Designing an antibody against a Geodermatophilus STAS domain-containing protein

Target: MLHTHDRALVATLDRSAGTIRVSGHLTSLGADLVRGTADQLRSDGHLRVTLDVRGVRAADDEGWAVLRELHRDFRRDGGELLIRG

Starting Fv, with heavy and light chains each numbered sequentially: VH: QVQLVQSGAEVKKPGSSVKVSCKASGGTSVAEIIGWVRQAPGQGLEWVGSVIINLEIANYARKFQGRVTITADKSSNIAYMELTSLRFEDTAVYYCARVANYDSDSGDPDSDYGLDVWGQGTTVTVSS VL: QSALTQPPSASGSPGQSVTISCTGTYNDVSNYGGVSWYQQHAGKVPKLMIFEDSKRPSGVPDRFSGSKSGNTASLTVSGLQAEDEADYYCSSHNIYDDTYVFGGGTKLTVL

Predicted complex (target, then binder):
């Protein structure tokens, strides 16, 4: 059994720049927050959204998988999710 | 301290392919980016592409699209660069390098960093 | 994208200052995330000397300095020493497609 400490992902949004900066623990729950935020920026007209993950201290496989899926979704829809590590 | 150790030299025939590995150790970044830069004999540095290891998301320079595949194995922290349909002009030293995230200010996310840690290089010789 | 243009060579005597130029488009030099500079001794791997136009990584002597004006970035090596003899490359990060471009390189000779 893996023994982990769940912590909330904190996201800071810059609507004018289309940038999401995240810190903390990237779980599937936290990654769903990122997805919702990125989708909102796309709806607001940002074809390119920047996701800054430099503040992520830990992540699980499901969290990463959500971000990979979101990256594919942006490209499929004619935009881009620029992920900065 | 991050260290990048690359696979050994390769001698290949035209038309074949090569896969170079780059093992990153000592790093603390969860979203580590490894870039690939090549240098032909007597020539300058040329960007090939990059991968974010934990996301396995790669980007490529336009010149190399269609011939290069950059991948990663996040469990072993190894990045790979595979170049296909090799030509004589692909003879070069291929470096991996870490994209630096120098956050010396109060966490400014718009800092643009260079390539601060380099592997030792892998010589690929394309010869008939 | 335009290549970054550097002089192919530069030289100076010990103790003098040498400045190496790196000229590109507005995007390459001014609009992106800044210019980096790399030093490469013969047969060795490149070493990052300057990032974000003028910042030095830990361990790089302050006699290496970077600046820019217009679409030209500059690396200045003051108090020139024999070990500064190397090739020097500028680089820019295209933040819109996440690619890097390098200048053609400058061979610095210490006379």
């Amino acid at each position: 059994m893996l023994h982990t400490h769940d912590r909330a992902l904190v996201a800071t949004l810059d609507r004018s720049a289309g940038t999401i900066r995240v810190s903390g623990h990237l779980t599937s729950l936290g990654a769903d927050l990122v997805r919702g935020t990125a989708d909102q920026l796309r709806s607001d007209g940002h074809l390119r959204v920047t996701l800054d993950v430099r503040g992520v201290r830990a992540a699980d496989d499901e969290g990463w998988a959500v971000l990979r899926e979101l990256h594919r979704d942006f490209r499929r829809d004619g935009g881009e999710l620029l992920i900065r590590g | 301290q991050v260290q990048l150790v690359q696979s050994g030299a390769e001698v290949k025939k035209p038309g074949s392919s090569v896969k170079v590995s780059c093992k990153a150790s000592g790093g603390t970044s969860v979203a580590e980016i490894i870039g690939w830069v090549r240098q032909a004999p007597g020539q300058g540095l040329e960007w090939v592409g990059s991968v974010i290891i934990n996301l396995e998301i790669a980007n490529y320079a336009r010149k190399f699209q269609g011939r290069v595949t950059i991948t990663a194995d996040k469990s072993s922290n190894i990045a790979y660069m595979e170049l296909t349909s090799l030509r004589f002009e692909d003879t070069a030293v291929y470096y991996c390098a870490r994209v630096a995230n120098y956050d010396s200010d109060s966490g400014d996310p718009d800092s643009d960093y260079g390539l601060d840690v380099w592997g030792q290089g892998t010589t690929v010789t394309v010869s008939s | 994208q335009s290549a970054l243009t550097q002089p192919p060579s530069a030289s100076g005597s010990p103790g003098q200052s040498v400045t190496i130029s790196c000229t590109g488009t507005y995007n390459d030099v001014s609009n992106y995330g800044g210019v980096s500079w790399y030093q490469q001794h013969a047969g060795k791997v490149p070493k990052l000397m300057i990032f974000e136009d003028s910042k030095r990584p830990s361990g790089v002597p302050d006699r290496f300095s970077g600046s820019k004006s217009g679409n030209t970035a500059s690396l200045t090596v003051s108090g020139l020493q024999a070990e500064d003899e190397a090739d020097y490359y500028c680089s820019s990060h295209n933040i819109y497609d996440d690619t890097y471009v390098f200048g053609g390189g400058t061979k610095l000779t210490v006379l």

All structures and effects of sequence changes here are computed predictions, not measurements.

Q: How would you classify the predicted effect of heavy I52Y/N54W with light Y96F: enhancing, neutral or detrimental?

A: Detrimental. Originally, heavy I52 lies against target I83, heavy N54 meets target W64 and R68, and light Y96 makes a backbone hydrogen bond with target R48. Two added aromatic rings may crowd the site, but the variant has no reliable pose to inspect. The starting design remains the template, the best so far.

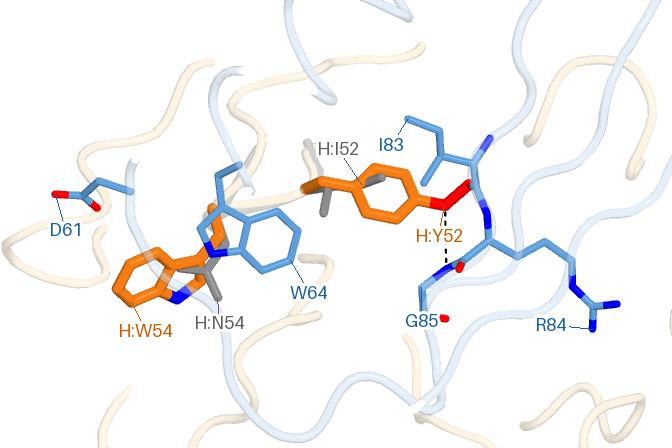
Heavy I52Y/N54W near target W64 and I83, with old side chains gray, new ones orange and target residues blue. Only one of the repeated predictions is pictured each time, with dashes for its possible hydrogen bonds; only those that persist from model to model count as bonds in the text.

Q: Imagine the template with heavy L55F/P109L/D110G and light Y96Q. How would predicted affinity compare?

A: It is lower. In the template, heavy L55 nestles among target W64, L67 and I83, while heavy P109 rests on target R21 and forms backbone hydrogen bonds with target R54 and R84. The variant cannot be placed with confidence, so the cause is unclear.

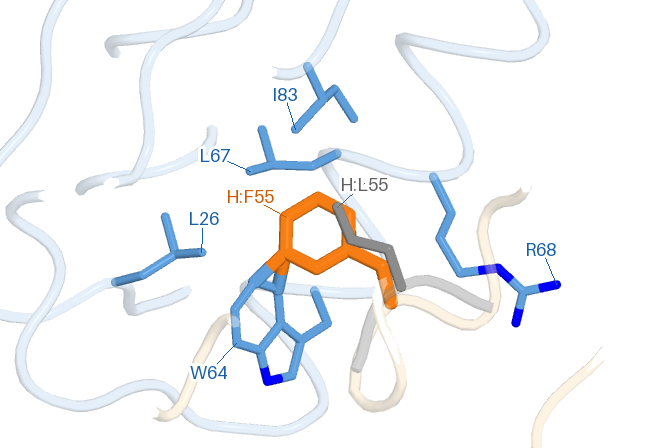
Heavy L55F near target W64, L67 and I83.

Q: If I introduce heavy I57L/G107Q with light Y96K, does predicted binding go down?

A: Yes, it drops. Heavy I57 originally leans on target R68 and H71, and heavy G107 has a backbone hydrogen bond with target R21. Lysine near target R48 could be repelled, though no dependable pose supports that guess.

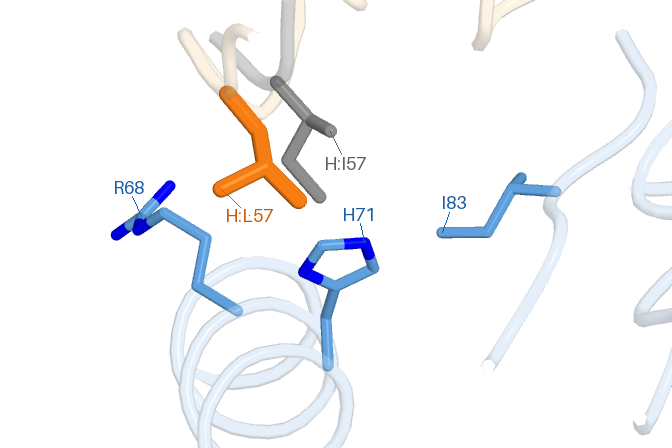
Heavy I57L near target R68 and H71.

Q: In your opinion, does heavy D108G/P109L/D110G with light Y96W push predicted affinity up or down?

A: Down, again without a trustworthy pose. The two aspartates only graze target R54 and R84, but trading them and the proline away removes charge and may loosen heavy CDR3. Light Y96, changed in every round so far, is another suspect.

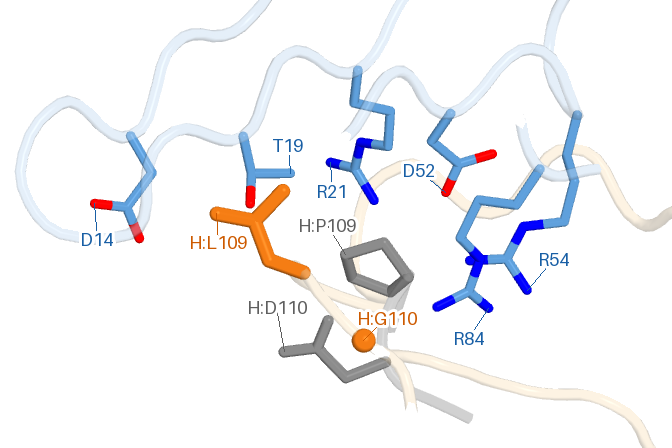
Heavy P109L/D110G near target R21, R54 and R84.

Q: Does heavy D110G alone weaken or strengthen the modelled association?

A: Neither. The aspartate brushes target R84, and glycine brushes target R54 and R84, so little is lost. By itself, this replacement does not explain the earlier losses. The template stays.

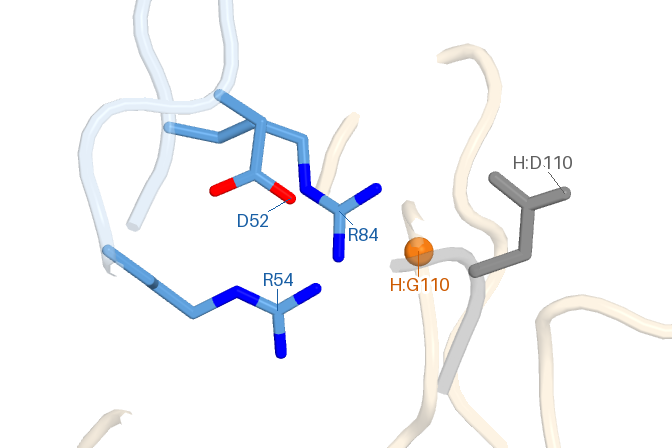
Heavy D110G near target R54 and R84.

Q: Is heavy I33V predicted to strengthen or weaken binding?

A: To strengthen it. Valine, one carbon smaller, still sits against target G85. Heavy I52 now reaches that residue too, and heavy L55 gains a backbone hydrogen bond with target R68. The trimmed side chain may let its neighbors settle closer. This becomes the template.

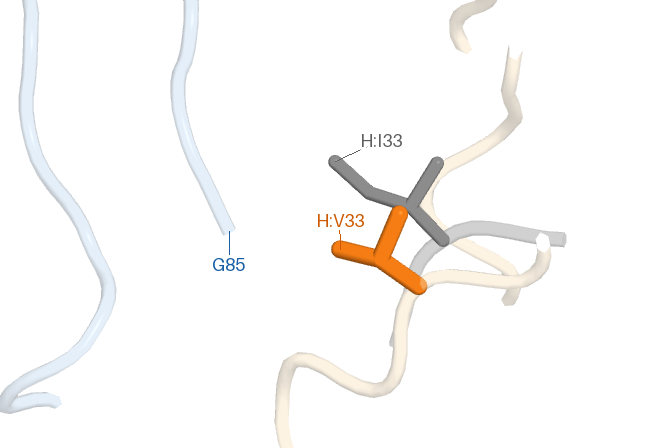
Heavy I33V beside target G85.

Q: Is heavy N54G with light N31K/Y96S/D98N predicted to be enhancing, neutral or detrimental?

A: Neutral, so the template stays. Heavy G54 gives up contact with target W64 but keeps the backbone hydrogen bond with target R68. Light S96 likewise keeps the one with target R48, which evidently needs no ring. Light N98 trades packing on target L82 for a hydrogen bond to target I83's backbone, and light position 31 has no lasting contact either way. Gains and losses may cancel.

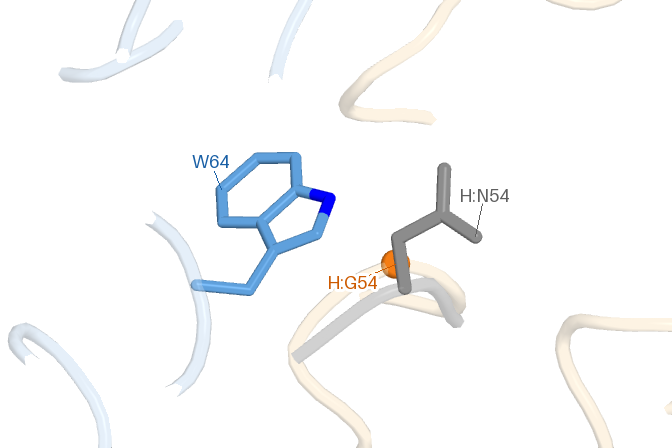
Heavy N54G beside target W64.

Q: Picture the template with heavy A31P/I52L/D110G/S111P. How would predicted affinity compare?

A: It is lower. Heavy P31 extends its contacts from target V53 to R54 and G85, but heavy L52 only skims the target where isoleucine fitted against I83 and G85. Glycine also removes the salt bridge to target R21 that heavy D110 makes in this template. Heavy P111 retains its backbone hydrogen bond. The losses plausibly outweigh the gain.

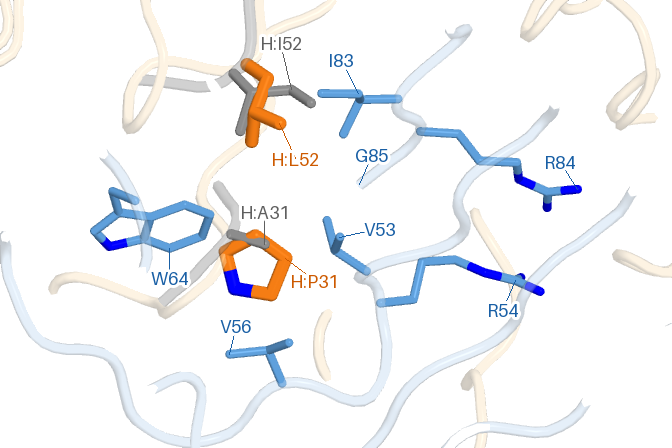
Heavy A31P/I52L near target V53, I83 and G85.

Q: If I introduce heavy V30L/I57W/D110E with light D98W, does predicted binding go down?

A: Yes, sharply. Heavy V30 fits against target R57, A58 and W64 in the template, and the other three positions also touch the target. Every replacement is larger, so crowding is possible, but no convincing pose emerges.

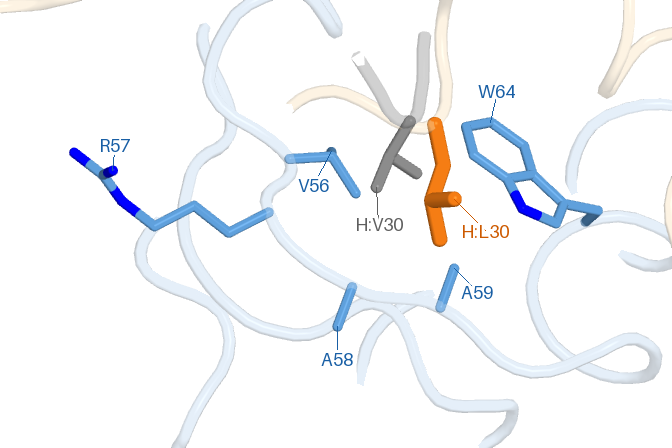
Heavy V30L near target R57, A58 and W64.

Q: Would you expect heavy I52Y/D110Q with light Y96D/D98I to push affinity up or down?

A: Far down, in the prediction. Glutamine lacks the charge that pairs heavy D110 with target R21, and tyrosine again adds bulk where heavy I52 meets target I83. With the pose uncertain, blame cannot be assigned.

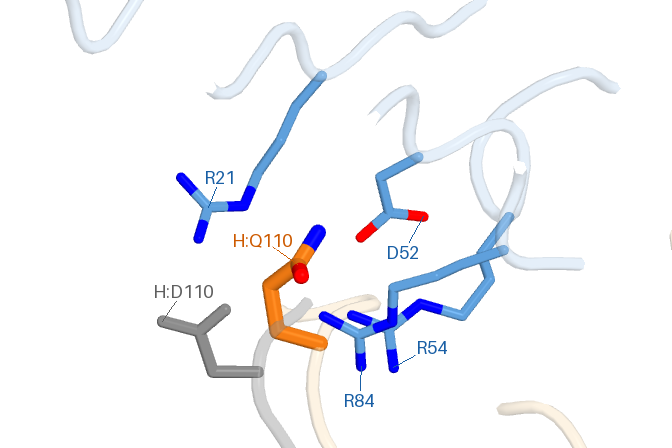
Heavy D110Q near target R21, R54 and R84, with the variant laid onto the earlier design's pose.

Q: Does heavy V30M/I52F/S111G weaken or strengthen the modelled association?

A: It weakens it. Heavy M30 touches target A58 and A59, losing valine's hold on target R57 and W64. Heavy F52 adds target V53 and W64 to its contacts, and heavy G111 keeps the backbone hydrogen bond with target R54. A wider reach at one position does not guarantee a better overall fit.

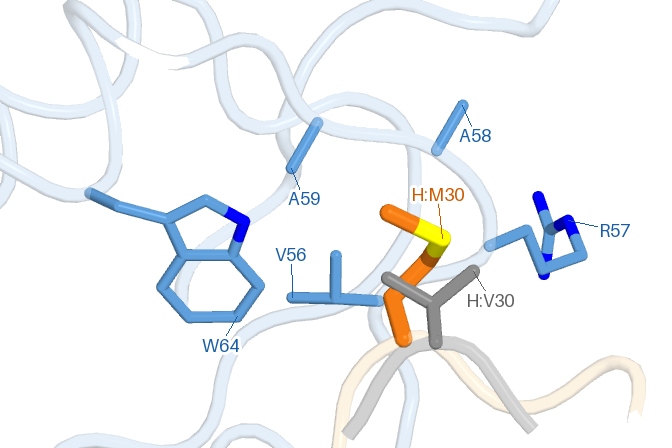
Heavy V30M near target A58, A59 and W64.

Q: Is heavy Y102K predicted to strengthen or weaken binding?

A: Neither. Tyrosine and lysine both lack a persistent target contact. The salt bridge from heavy D110 to target R21 disappears, suggesting it is dispensable. The template stays.

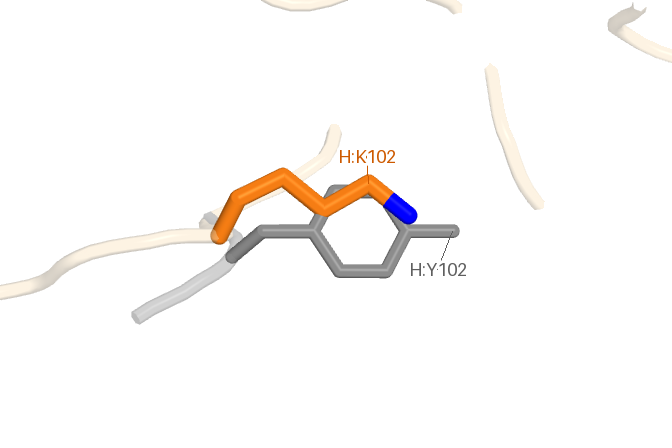
Heavy Y102K, with no target residue close enough to draw.

Q: How would you classify the predicted effect of heavy N54R/Y102K/G107D?

A: Neutral, leaving the template unchanged. Heavy R54 keeps asparagine's contacts and adds a salt bridge to target D61, but heavy K74 loses its own, so the charge pair may simply change hands. Heavy K102 meets target R54, heavy D107 finds no stable partner, and heavy L55 loses its backbone hydrogen bond.

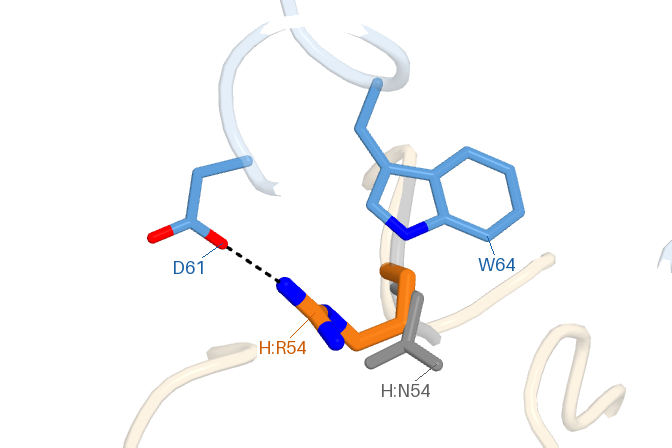
Heavy N54R near target D61 and W64.

Q: Imagine a version differing from the template only by light H93Y. How would predicted affinity compare?

A: It is roughly unchanged, and the template stays. Histidine hardly reaches target R84, whereas the longer tyrosine lies against it and hydrogen-bonds to it. Heavy S111 also gains a backbone hydrogen bond there, but heavy L55 loses target L67, perhaps offsetting the benefit.

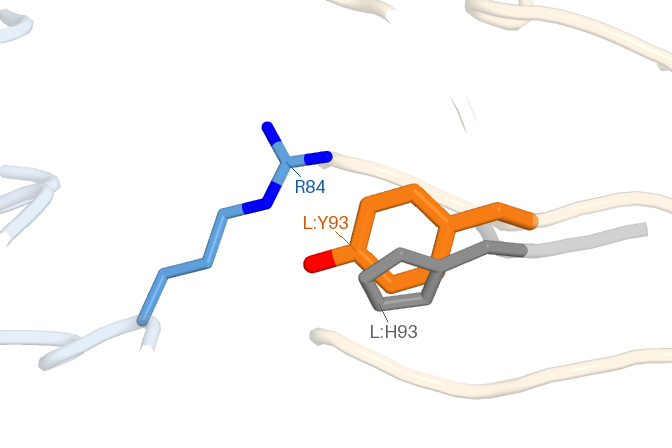
Light H93Y beside target R84.

Q: If I introduce heavy A31I/Y102K with light Y96S/D98N, does predicted binding go down?

A: No, it rises greatly. Alanine touches only target V53, while heavy I31 spans target V53, V56, W64 and G85, a largely nonpolar patch suited to a branched hydrocarbon. Heavy K102 grazes target R57, and light S96 and N98 bond as in round seven. Those three have appeared in neutral rounds, making isoleucine the likeliest contributor, though it is not tested alone. All four enter the template.

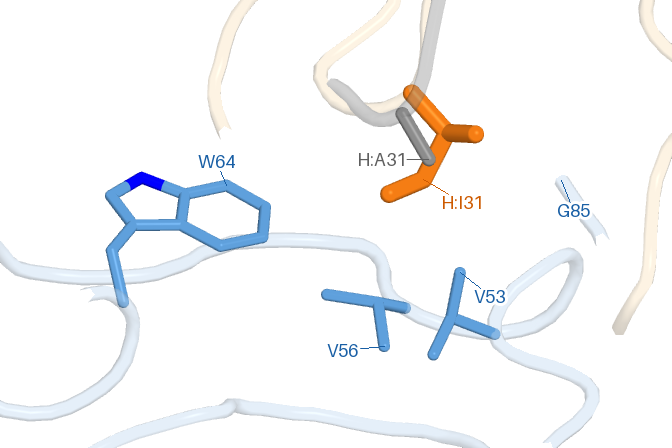
Heavy A31I among target V53, V56, W64 and G85.

Q: What is your view of heavy N54R/G107D with light H93Y: does predicted affinity go up or down?

A: Up. Heavy R54 stays against target W64 but lacks asparagine's backbone hydrogen bond with target R68. Light Y93 lies on target R84, as histidine does in this template, and heavy D107 remains unpartnered. Light N98 gains target L82, while heavy K74 loses its salt bridge. These contacts do not readily explain the gain, and the same replacements appeared in neutral rounds on the previous template. All three are kept.

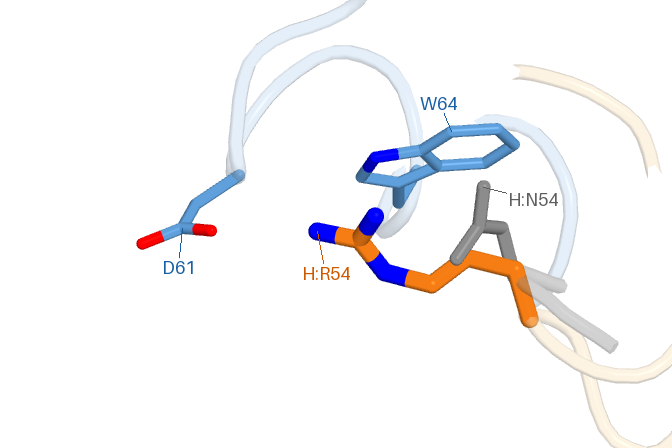
Heavy N54R near target D61 and W64.

The best design overall carries heavy A31I/I33V/N54R/Y102K/G107D and light H93Y/Y96S/D98N. It has a confidently modelled interface and is predicted to bind far better than the start.

Final sequence: VH: QVQLVQSGAEVKKPGSSVKVSCKASGGTSVIEVIGWVRQAPGQGLEWVGSVIIRLEIANYARKFQGRVTITADKSSNIAYMELTSLRFEDTAVYYCARVANKDSDSDDPDSDYGLDVWGQGTTVTVSS VL: QSALTQPPSASGSPGQSVTISCTGTYNDVSNYGGVSWYQQHAGKVPKLMIFEDSKRPSGVPDRFSGSKSGNTASLTVSGLQAEDEADYYCSSYNISDNTYVFGGGTKLTVL

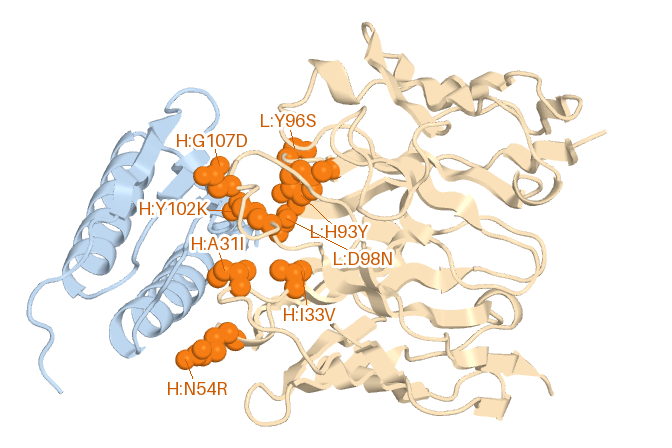
The final complex, with the target pale blue, the binder pale orange and side chains differing from the start as orange spheres.

For this target, the predictions favor closely fitted aliphatic side chains around its V53, W64, L67, H71, I83 and G85: valine at heavy 30 and 33, isoleucine at heavy 31, 52 and 57, and leucine at heavy 55.

Beside that core, they favor polar partners for the target's arginines. Heavy D110 and D112 pair with target R21 and R84, although the first pairing seems optional. Heavy P109 and S111 make backbone hydrogen bonds with target R54, as light S96 does with target R48. Light Y93 rests on target R84, and light N98 bonds to target I83's backbone.

They discourage aromatics at heavy 52, 55 and 57, longer side chains at heavy 30, leucine at heavy 109, and bulky or charged replacements at light 96. Each was tried only alongside other changes, so these are cautions rather than individual verdicts.